A proline in one of the target's strands marks the site examined here, together with a nearby loop that carries an arginine and a run of aliphatic residues. The target is a DUF6916 domain-containing protein from a Burkholderiales bacterium, possibly a single domain of the full protein, and the binder is a 124-residue nanobody. All structures are generated by a model, and every effect on binding is computed from those interfaces rather than measured.

Target sequence: MELDHIRAEDFEAHLGKGLELRAATTALELELVALHRLPAHGMRAQPPFSLTLRGGRDVVLGQGMVVLAHPALGPLEVFLVPIGPDARGMRYEITFN

Starting nanobody: QVQLVESGGGLVQAGDSLTLSCAASGRTSSIYSMGWFRQHPGKEREFVASIRWSGGSTYYADSVKGRFTISRDDVKNMVYLQMNSLKPEDTAVYYCAAYVSPRDGDGILLPLYWGQGTQVTVSS

Predicted structure:
Amino acid sequence: MELDHIRAEDFEAHLGKGLELRAATTALELELVALHRLPAHGMRAQPPFSLTLRGGRDVVLGQGMVVLAHPALGPLEVFLVPIGPDARGMRYEITFN
Amino acid sequence: QVQLVESGGGLVQAGDSLTLSCAASGRTSSIYSMGWFRQHPGKEREFVASIRWSGGSTYYADSVKGRFTISRDDVKNMVYLQMNSLKPEDTAVYYCAAYVSPRDGDGILLPLYWGQGTQVTVSS
């Protein structure tokens, strides 16, 4: 499946649940904590959106390409950005734009 | 690669203010974010506040929001925690912490560095 056909709705059932992300030989389970629909720009087959995920404080992925193991859609190669720690750990953003 | 030294802790009365300082040295140009954690007796370290080095976004634990302010001084490579309206529940060892970009930029893991901690004691 091409990334620009992935919908925000494909992630709604995973809010509050863990998703596995893989970078090189490291795999981490991150909680999907928010889903944000973004303004349409007409360049993408489905409306753009972003995900906010949360992981632990001590083992943190740096910025880069990772594989998100979507339970229904399979592996998705996405760009992960750590956006700063808060009270519950490190937060990350993935944008489908 | 980054060294962090805290200062400014001490004994104060409830309602008082304190400012904690954290001096960073070493690979300070690679700092991704800095912040403060605290450790109550017998407990694990808990998040207090952080500031992202790029853009200056700040984040706070709910228990300190509105009372504590994190700020930075880029010239001195300093991060400050202004603590107002202190409560006995704020008594803890406060640790400065920094997430630093990897030297090679491989992006696999983002190392976390800690200072040695500074004691804050708030008496009722």
């Amino acid at each position: 499946m091409e990334l620009d056909h992935i919908r925000a709705e494909d992630f709604e059932a995973h809010l509050g649940k863990g998703l596995e992300l893989r970078a090189a030989t490291t795999a981490l389970e991150l909680e999907l904590v928010a889903l944000h629909r973004l303004p349409a720009h007409g360049m993408r087959a489905q409306p753009p959106f972003s995900l906010t995920l949360r992981g632990g404080r001590d083992v943190v992925l740096g910025q880069g390409m990772v594989v998100l193991a979507h339970p229904a859609l399979g592996p998705l190669e996405v760009f992960l950005v750590p956006i700063g720690p808060d009270a519950r750990g490190m937060r990350y953003e993935i944008t489908f734009n | 690669q980054v060294q962090l030294v805290e200062s400014g802790g001490g004994l104060v009365q409830a309602g008082d203010s304190l400012t904690l300082s954290c001096a960073a040295s070493g690979r300070t140009s690679s700092i991704y974010s800095m912040g403060w954690f605290r450790q109550h007796p017998g407990k694990e370290r808990e998040f207090v506040a952080s500031i992202r080095w790029s853009g200056g976004s700040t984040y706070y634990a709910d228990s300190v929001k509105g009372r504590f302010t994190i700020s930075r001084d880029d010239v001195k490579n300093m991060v400050y925690l202004q603590m107002n309206s202190l409560k006995p529940e704020d008594t803890a060892v406060y640790y400065c912490a920094a997430y630093v970009s990897p030297r090679d930029g491989d992006g696999i893991l983002l190392p976390l560095y800690w200072g040695q901690g500074t004691q804050v004691t708030v008496s009722s």

Numbering runs sequentially along each chain and follows no antibody scheme. In the starting model, the target's Pro85 is contacted by binder residues Phe47, Ser50 and Tyr99. The target loop from Arg57 to Gly62 meets CDR3 and the framework residues Phe37, Arg45 and Trp114. Each variant is made from, and compared with, the working design, meaning the best design up to that point.

## Variant 1: L110M

Binder Leu110, in CDR3, forms a backbone-to-backbone hydrogen bond with target Val60 and lies against Val60 and Gly62. On mutation to methionine, predicted binding goes up, and L110M enters the working design.

Met110 keeps those contacts and also reaches target Leu61 and Pro82. Elsewhere, binder Tyr32 gains a hydrogen bond to the backbone of Gly84 and binder Ile108 meets Gly64, while Tyr59 and Leu112 of the binder loosen their contacts with Arg91 and Arg57, respectively. The longer, flexible side chain probably fills the hydrophobic space between the target's loop and strand more completely.

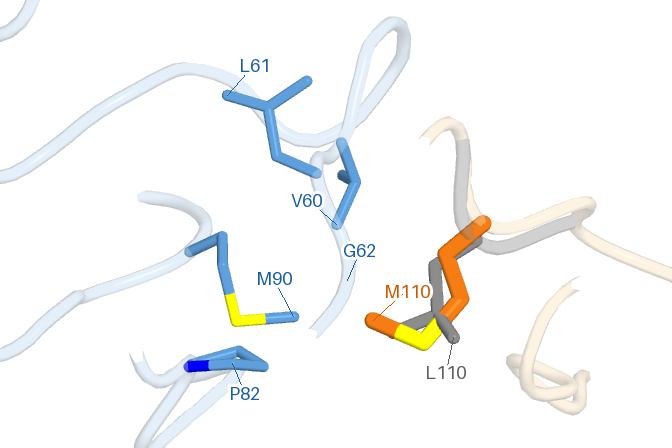
L110M beside target Val60, Leu61, Gly62 and Pro82, with the old side chain in gray, the new one in orange and target residues in blue. In every panel, a dashed line is a polar contact in that particular model; a bond that most other predictions lack is treated as absent in the text.

## Variant 2: L112W

Binder Leu112, also in CDR3, only grazes target Arg57 in the working design. The takeaway for L112W is that predicted binding deteriorates sharply, and leucine is kept.

The variant has no reliably modelled pose, so no new contacts can be assigned. The slight contact made by leucine does not explain so large a loss, although tryptophan may disturb the shape of CDR3.

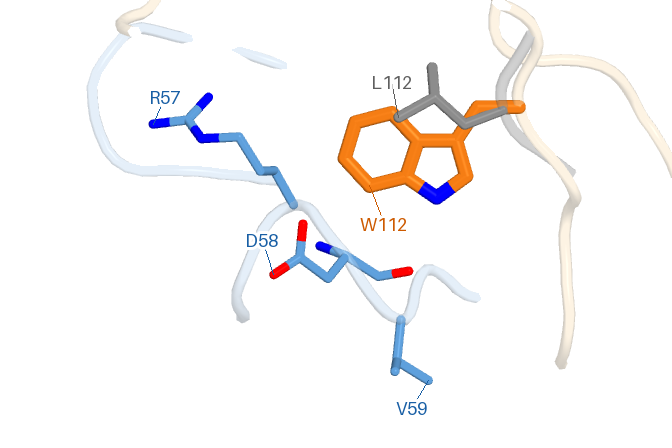
L112W laid onto the earlier design's pose, near target Arg57, Asp58 and Val59.

## Variant 3: Y32L

Binder Tyr32, in CDR1, rests on target Pro82 and hydrogen-bonds to the backbone of Pro82, Ile83 and Gly84. With Y32L, predicted affinity is diminished relative to the working design, which retains tyrosine.

Leu32 makes only marginal contact with Pro82, and the hydrogen bonds from this position are gone. Neighboring contacts shift as well: binder Arg52 meets Ile83, binder Tyr59 trades its bond to the Ile83 backbone for one to Arg91, and Met110 loses Leu61. Tyrosine likely suits this stretch because it offers both a flat ring for the proline and a hydroxyl for exposed backbone groups.

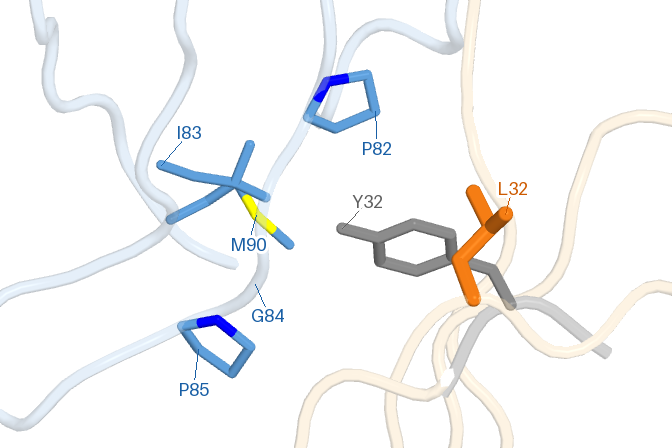
Y32L alongside the target strand from Pro82 to Pro85, with Met90.

## Variant 4: L112G

This mutation removes the side chain of binder Leu112, which brushes target Arg57. Modelling L112G suggests much poorer binding to the target, and it is not carried forward.

No dependable pose emerges. Both enlarging and removing this side chain are therefore costly, which its direct contacts do not account for. One possibility is that leucine helps hold CDR3 in its binding conformation.

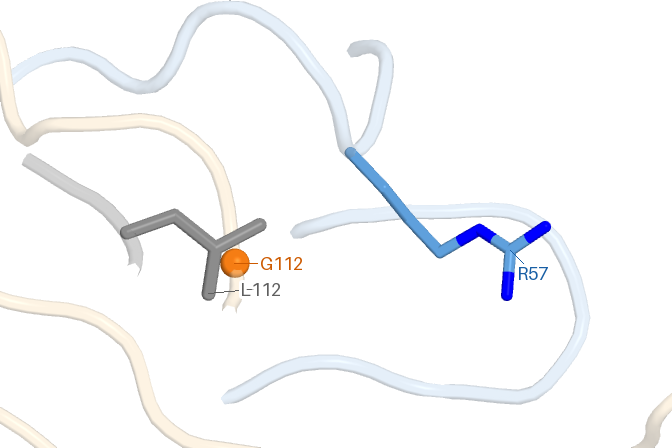
L112G next to target Arg57.

## Variant 5: Y99W

Binder Tyr99, in CDR3, hydrogen-bonds to the backbone of target Arg57 and sits against Val60, Pro85 and Met90, linking the loop to the strands. The Y99W variant's predicted affinity appears far lower than that of the working design, so tyrosine stays.

The model cannot place this variant with confidence. Tryptophan is also aromatic and can donate a hydrogen bond, so the contacts alone do not explain the loss. Its larger ring may fit poorly among the neighbors it has in this particular design.

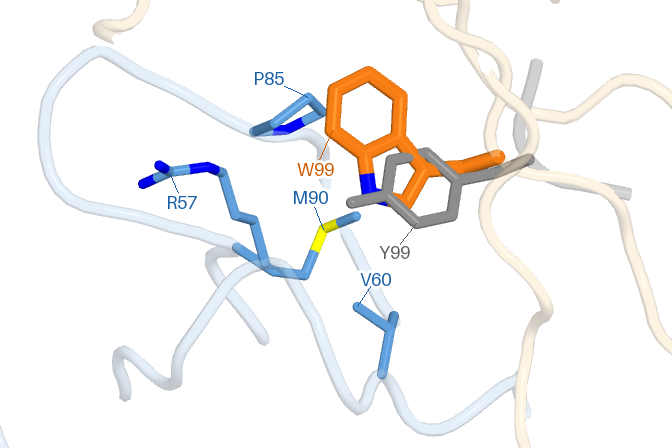
Y99W among target Arg57, Val60, Pro85 and Met90.

## Variant 6: Y99Q

Glutamine replaces the same binder tyrosine, which bridges the target's Arg57 backbone and the nonpolar patch of Val60, Pro85 and Met90. Predicted binding goes down steeply with Y99Q, and the working design is unchanged.

Again there is no trustworthy pose. Glutamine can form hydrogen bonds, but it probably lacks the broad, rigid surface needed to cover this patch.

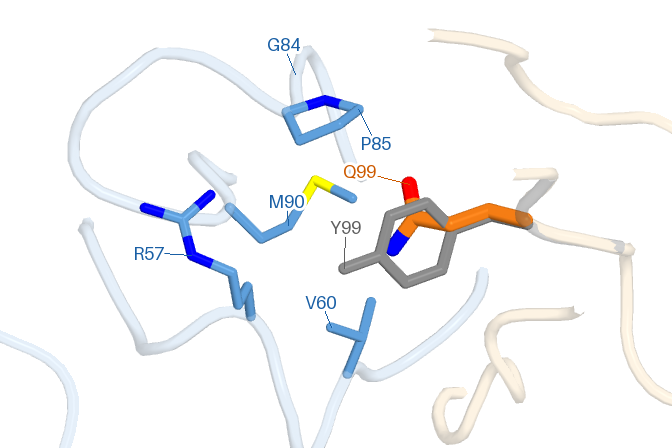
Y99Q superimposed on the earlier design's pose, with target Arg57, Val60, Pro85 and Met90.

## Variant 7: S50L

Binder Ser50, in CDR2, hydrogen-bonds to the backbone of target Pro85. The upshot of S50L is a large deterioration in predicted binding, and serine remains.

The complex is no longer modelled with any certainty. Leucine gives up the hydroxyl and adds considerable bulk where the two proteins approach closely, so crowding against Pro85 is a plausible cause.

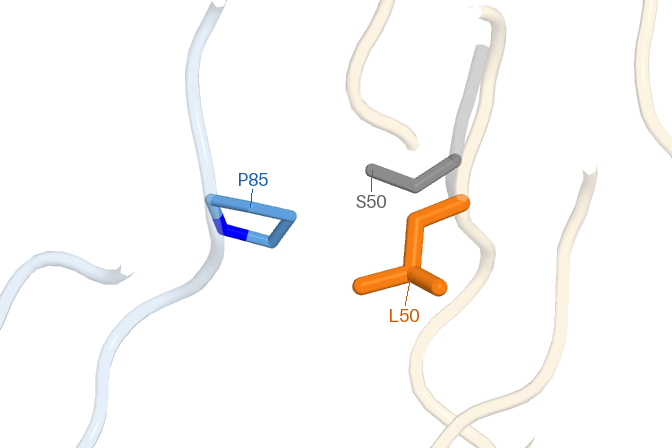
S50L facing target Pro85.

## Variant 8: L109Y

Binder Leu109, in CDR3, lightly touches target Thr26, Val59, Val60 and Leu61. With L109Y, predicted affinity is retained at about the level of the working design, and the mutation is not adopted.

Tyr109 settles against Thr26 and Val59, without an evident benefit from these firmer contacts. The position probably lies at the rim of the interface, where there is room for a larger side chain but little to gain from it.

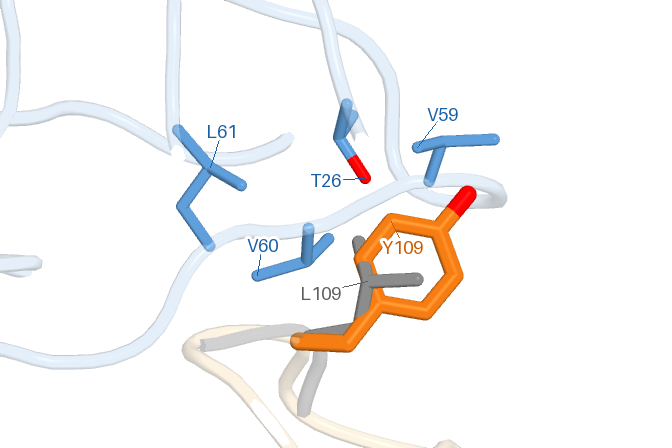
L109Y near target Thr26, Val59, Val60 and Leu61.

## Variant 9: L109P

Proline now takes the place of binder Leu109, with its glancing contacts to target Thr26 and the stretch from Val59 to Leu61. The calculation for L109P suggests far poorer binding, so leucine is retained.

No credible pose is found. Since tyrosine is tolerated here, the likelier problem lies in the main chain. Proline restricts backbone geometry and has no amide hydrogen, and it directly precedes Met110, whose backbone pairs with target Val60.

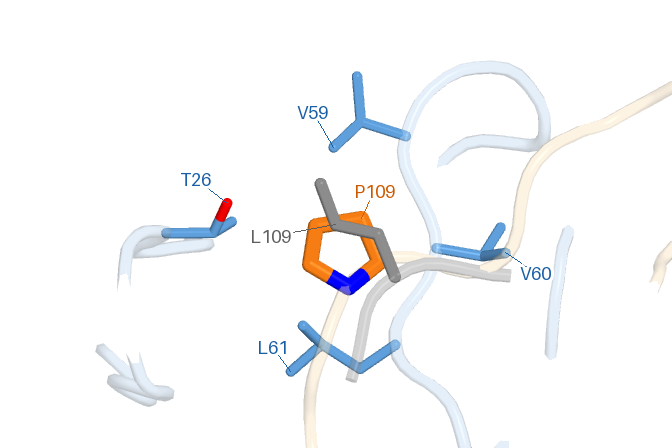
L109P with target Thr26, Val59, Val60 and Leu61.

## Variant 10: S50R

Arginine replaces binder Ser50, the hydrogen-bond partner of the target's Pro85 backbone. Compared with the working design, the S50R variant seems to have a much lower predicted affinity, and it is set aside.

It yields no reliable pose, even though target Asp86 is nearby and could in principle pair with a positive charge. Leucine and arginine differ greatly in polarity yet fare alike, which points to size as the probable limit at this position.

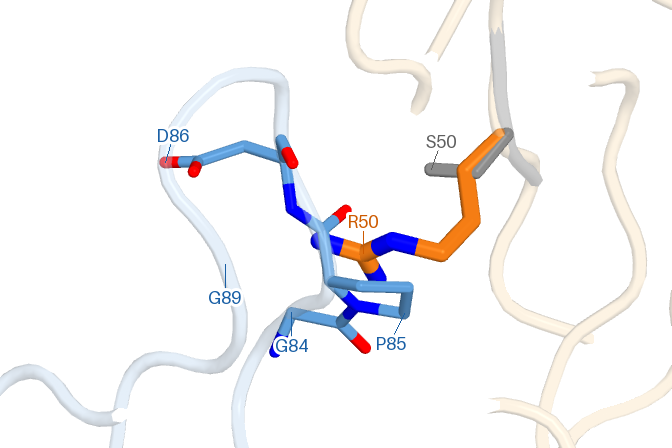
S50R overlaid on the earlier design's pose, near target Gly84, Pro85, Asp86 and Gly89.

## Variant 11: S33T

Binder Ser33, in CDR1, is only just in contact with target Pro85. With S33T, predicted binding goes up substantially, and the mutation joins L110M in the working design.

Thr33 forms a hydrogen bond to the backbone of Gly84. Around it, binder Tyr32 loses its own bond to Gly84 and comes to lie on Gln63, Tyr59 exchanges its hydrogen bond to Ile83 for packing against that residue, and Ile108 moves from Gly64 to Thr26. The added methyl group may fill a small gap beside the strand and restrict the side chain's rotation, so the gain need not come from the new hydrogen bond alone.

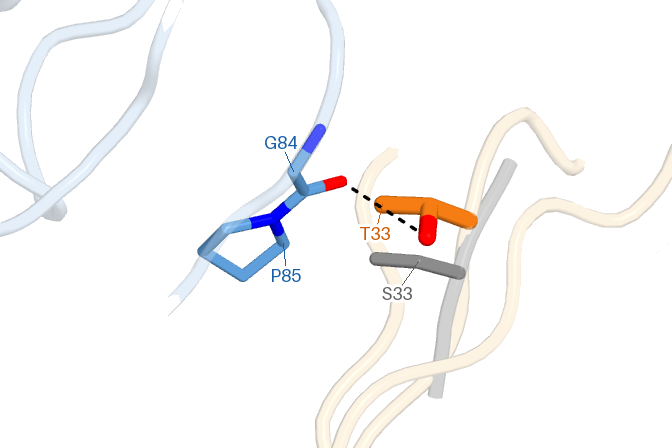
S33T beside target Gly84 and Pro85.

## Variant 12: Y99L

In the updated design, binder Tyr99 bonds to the backbone of target Arg57 and contacts Arg57, Val60, Pro85 and Met90. The conclusion for Y99L is that predicted binding deteriorates severely, and tyrosine is kept.

The variant cannot be positioned with confidence. Leucine is hydrophobic, but it is shorter and cannot donate a side-chain hydrogen bond. Taken with the glutamine result, this suggests that neither polarity nor hydrophobicity is enough by itself.

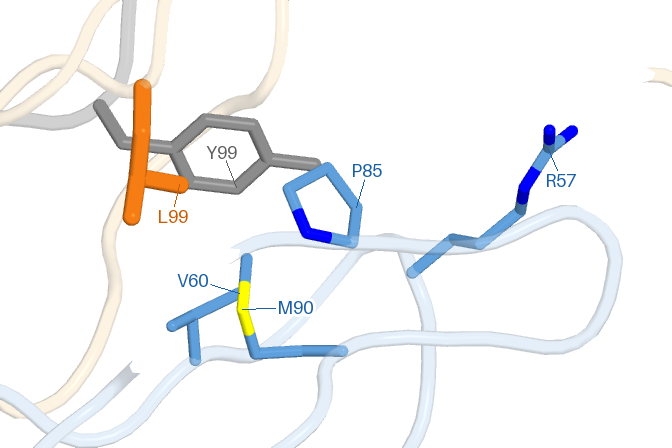
Y99L surrounded by target Arg57, Val60, Pro85 and Met90.

## Variant 13: T33N

Binder Thr33 hydrogen-bonds to the backbone of target Gly84. With T33N, predicted affinity is greatly diminished relative to the working design, which keeps threonine.

Asn33 merely skims Ile83, Gly84 and Pro85 and does not reproduce the hydrogen bond. Binder Tyr59 also loses contact with Ile83 and Gly84, and Ile108 with Thr26. The planar, polar amide is probably a poor match for a space that accepts the compact, branched shape of threonine.

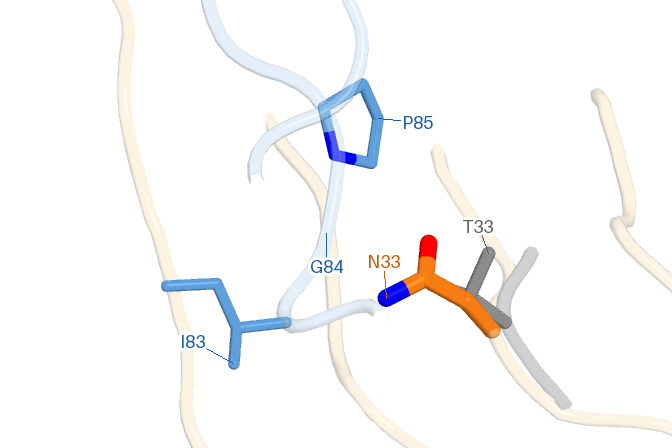
T33N alongside target Ile83, Gly84 and Pro85.

## Variant 14: T33I

Isoleucine replaces binder Thr33, removing the hydroxyl from the residue that bonds to the target's Gly84 backbone. Evaluating T33I suggests better binding to the target, and the working design now carries Ile33 and Met110.

Ile33 lacks the hydrogen bond but reaches target Met90. Binder Phe37 gains contact with Pro85, and Arg52 with Ile83. The hydrogen bonds from binder Arg45 to Arg57 and from Ser50 to Pro85 are lost, as is the contact of Phe47 with Ala87. Threonine and isoleucine both branch at the beta carbon, whereas serine and asparagine do not. The series thus suggests that branched shape and nonpolar packing matter more here than hydrogen bonding.

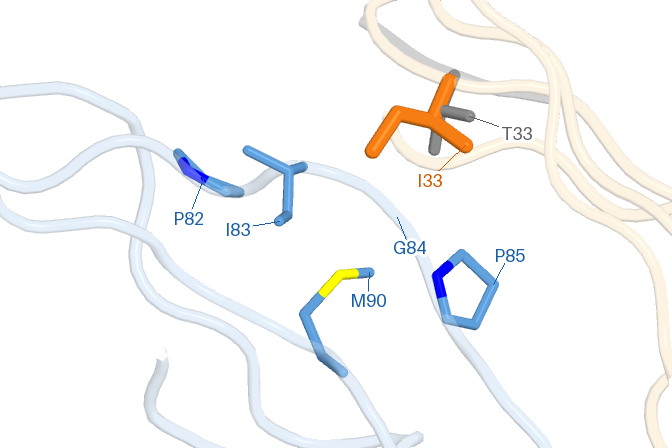
T33I with target Met90 and the strand from Pro82 to Pro85.

## Variant 15: Y99W

Tryptophan is introduced again, now with isoleucine at binder position 33. The outgoing Tyr99 bonds to the backbone of target Arg57 and covers Val60, Pro85 and Met90. This variant's predicted affinity appears about the same as that of the working design, so tyrosine is left in place.

Trp99 preserves the hydrogen bond and the nonpolar contacts, and it also lies against Arg57. Binder Ile33 gains contact with Gly84, while Leu112 loses Asp58 and Trp114 loses Arg57. This sequence differs from variant 5 only in having isoleucine instead of serine at position 33. The improved packing there may steady the complex enough to accommodate the larger ring.

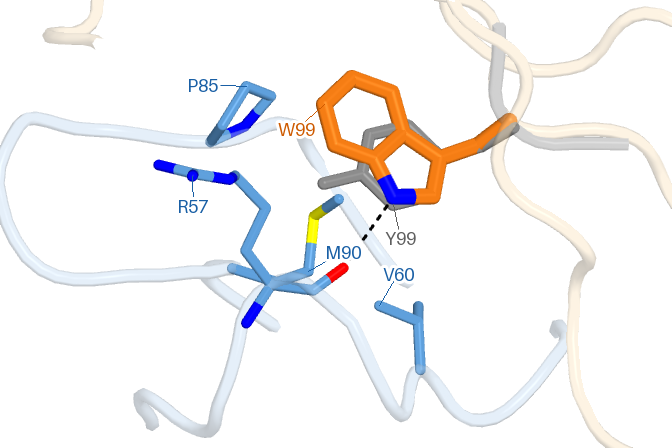
Y99W in the Ile33 design, with target Arg57, Val60, Pro85 and Met90.

## Variant 16: Y99E

Glutamate replaces binder Tyr99, which ties the target's Arg57 backbone to Val60, Pro85 and Met90. Predicted binding goes down markedly with Y99E, and the mutation is dropped.

No convincing pose is obtained. Although the target's arginine is close, tyrosine bonds to its backbone rather than its charged group. Glutamate would probably place a negative charge against nonpolar residues while giving up both the ring and the hydrogen-bond donor.

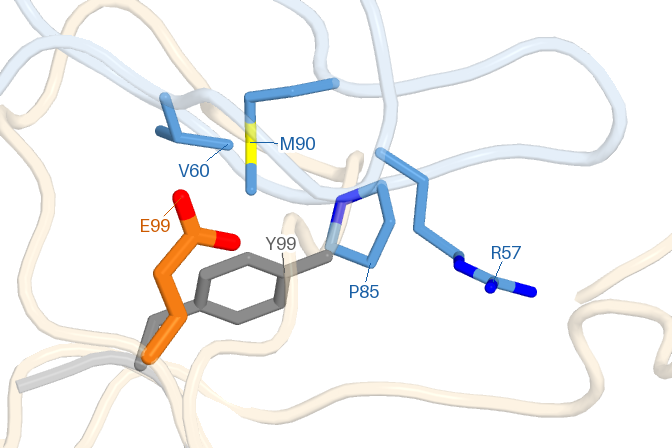
Y99E placed on the earlier design's pose, among target Arg57, Val60, Pro85 and Met90.

## Final design and requirements of the site

The best design overall is variant 14, which differs from the start by S33I and L110M. It is predicted to bind far better than the starting nanobody, and its interface is modelled with confidence.

Final nanobody: QVQLVESGGGLVQAGDSLTLSCAASGRTSSIYIMGWFRQHPGKEREFVASIRWSGGSTYYADSVKGRFTISRDDVKNMVYLQMNSLKPEDTAVYYCAAYVSPRDGDGILMPLYWGQGTQVTVSS

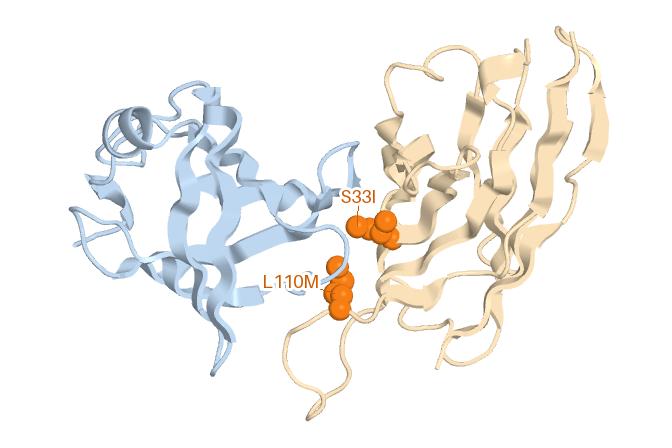
The whole final complex, with the target in pale blue, the binder in pale orange and the side chains that differ from the start as orange spheres.

The predictions favor close, mostly nonpolar coverage of target Val60, Pro82, Pro85 and Met90, supported by hydrogen bonds to the target backbone. Binder position 99 calls for an aromatic hydrogen-bond donor, with tyrosine the dependable choice and tryptophan comparable only in the design carrying Ile33. Position 33 favors a beta-branched side chain, preferably isoleucine reaching Met90. Tyrosine is preferred over leucine at position 32, against Pro82. At position 110, methionine extends the packing while preserving the backbone pairing with Val60. Binder Phe37, Phe47, Tyr59, Ile108 and Trp114 also line the modelled interface, but their individual contributions are untested.

The predictions argue against bulky residues at binder position 50, nonaromatic residues at 99, asparagine at 33 and proline at 109, where either leucine or tyrosine serves. They also favor keeping Leu112 over glycine or tryptophan, despite its modest contact with the target. Adding a charge opposite target Arg57 or Asp86 brings no predicted benefit at the positions tried, where fit appears to matter more.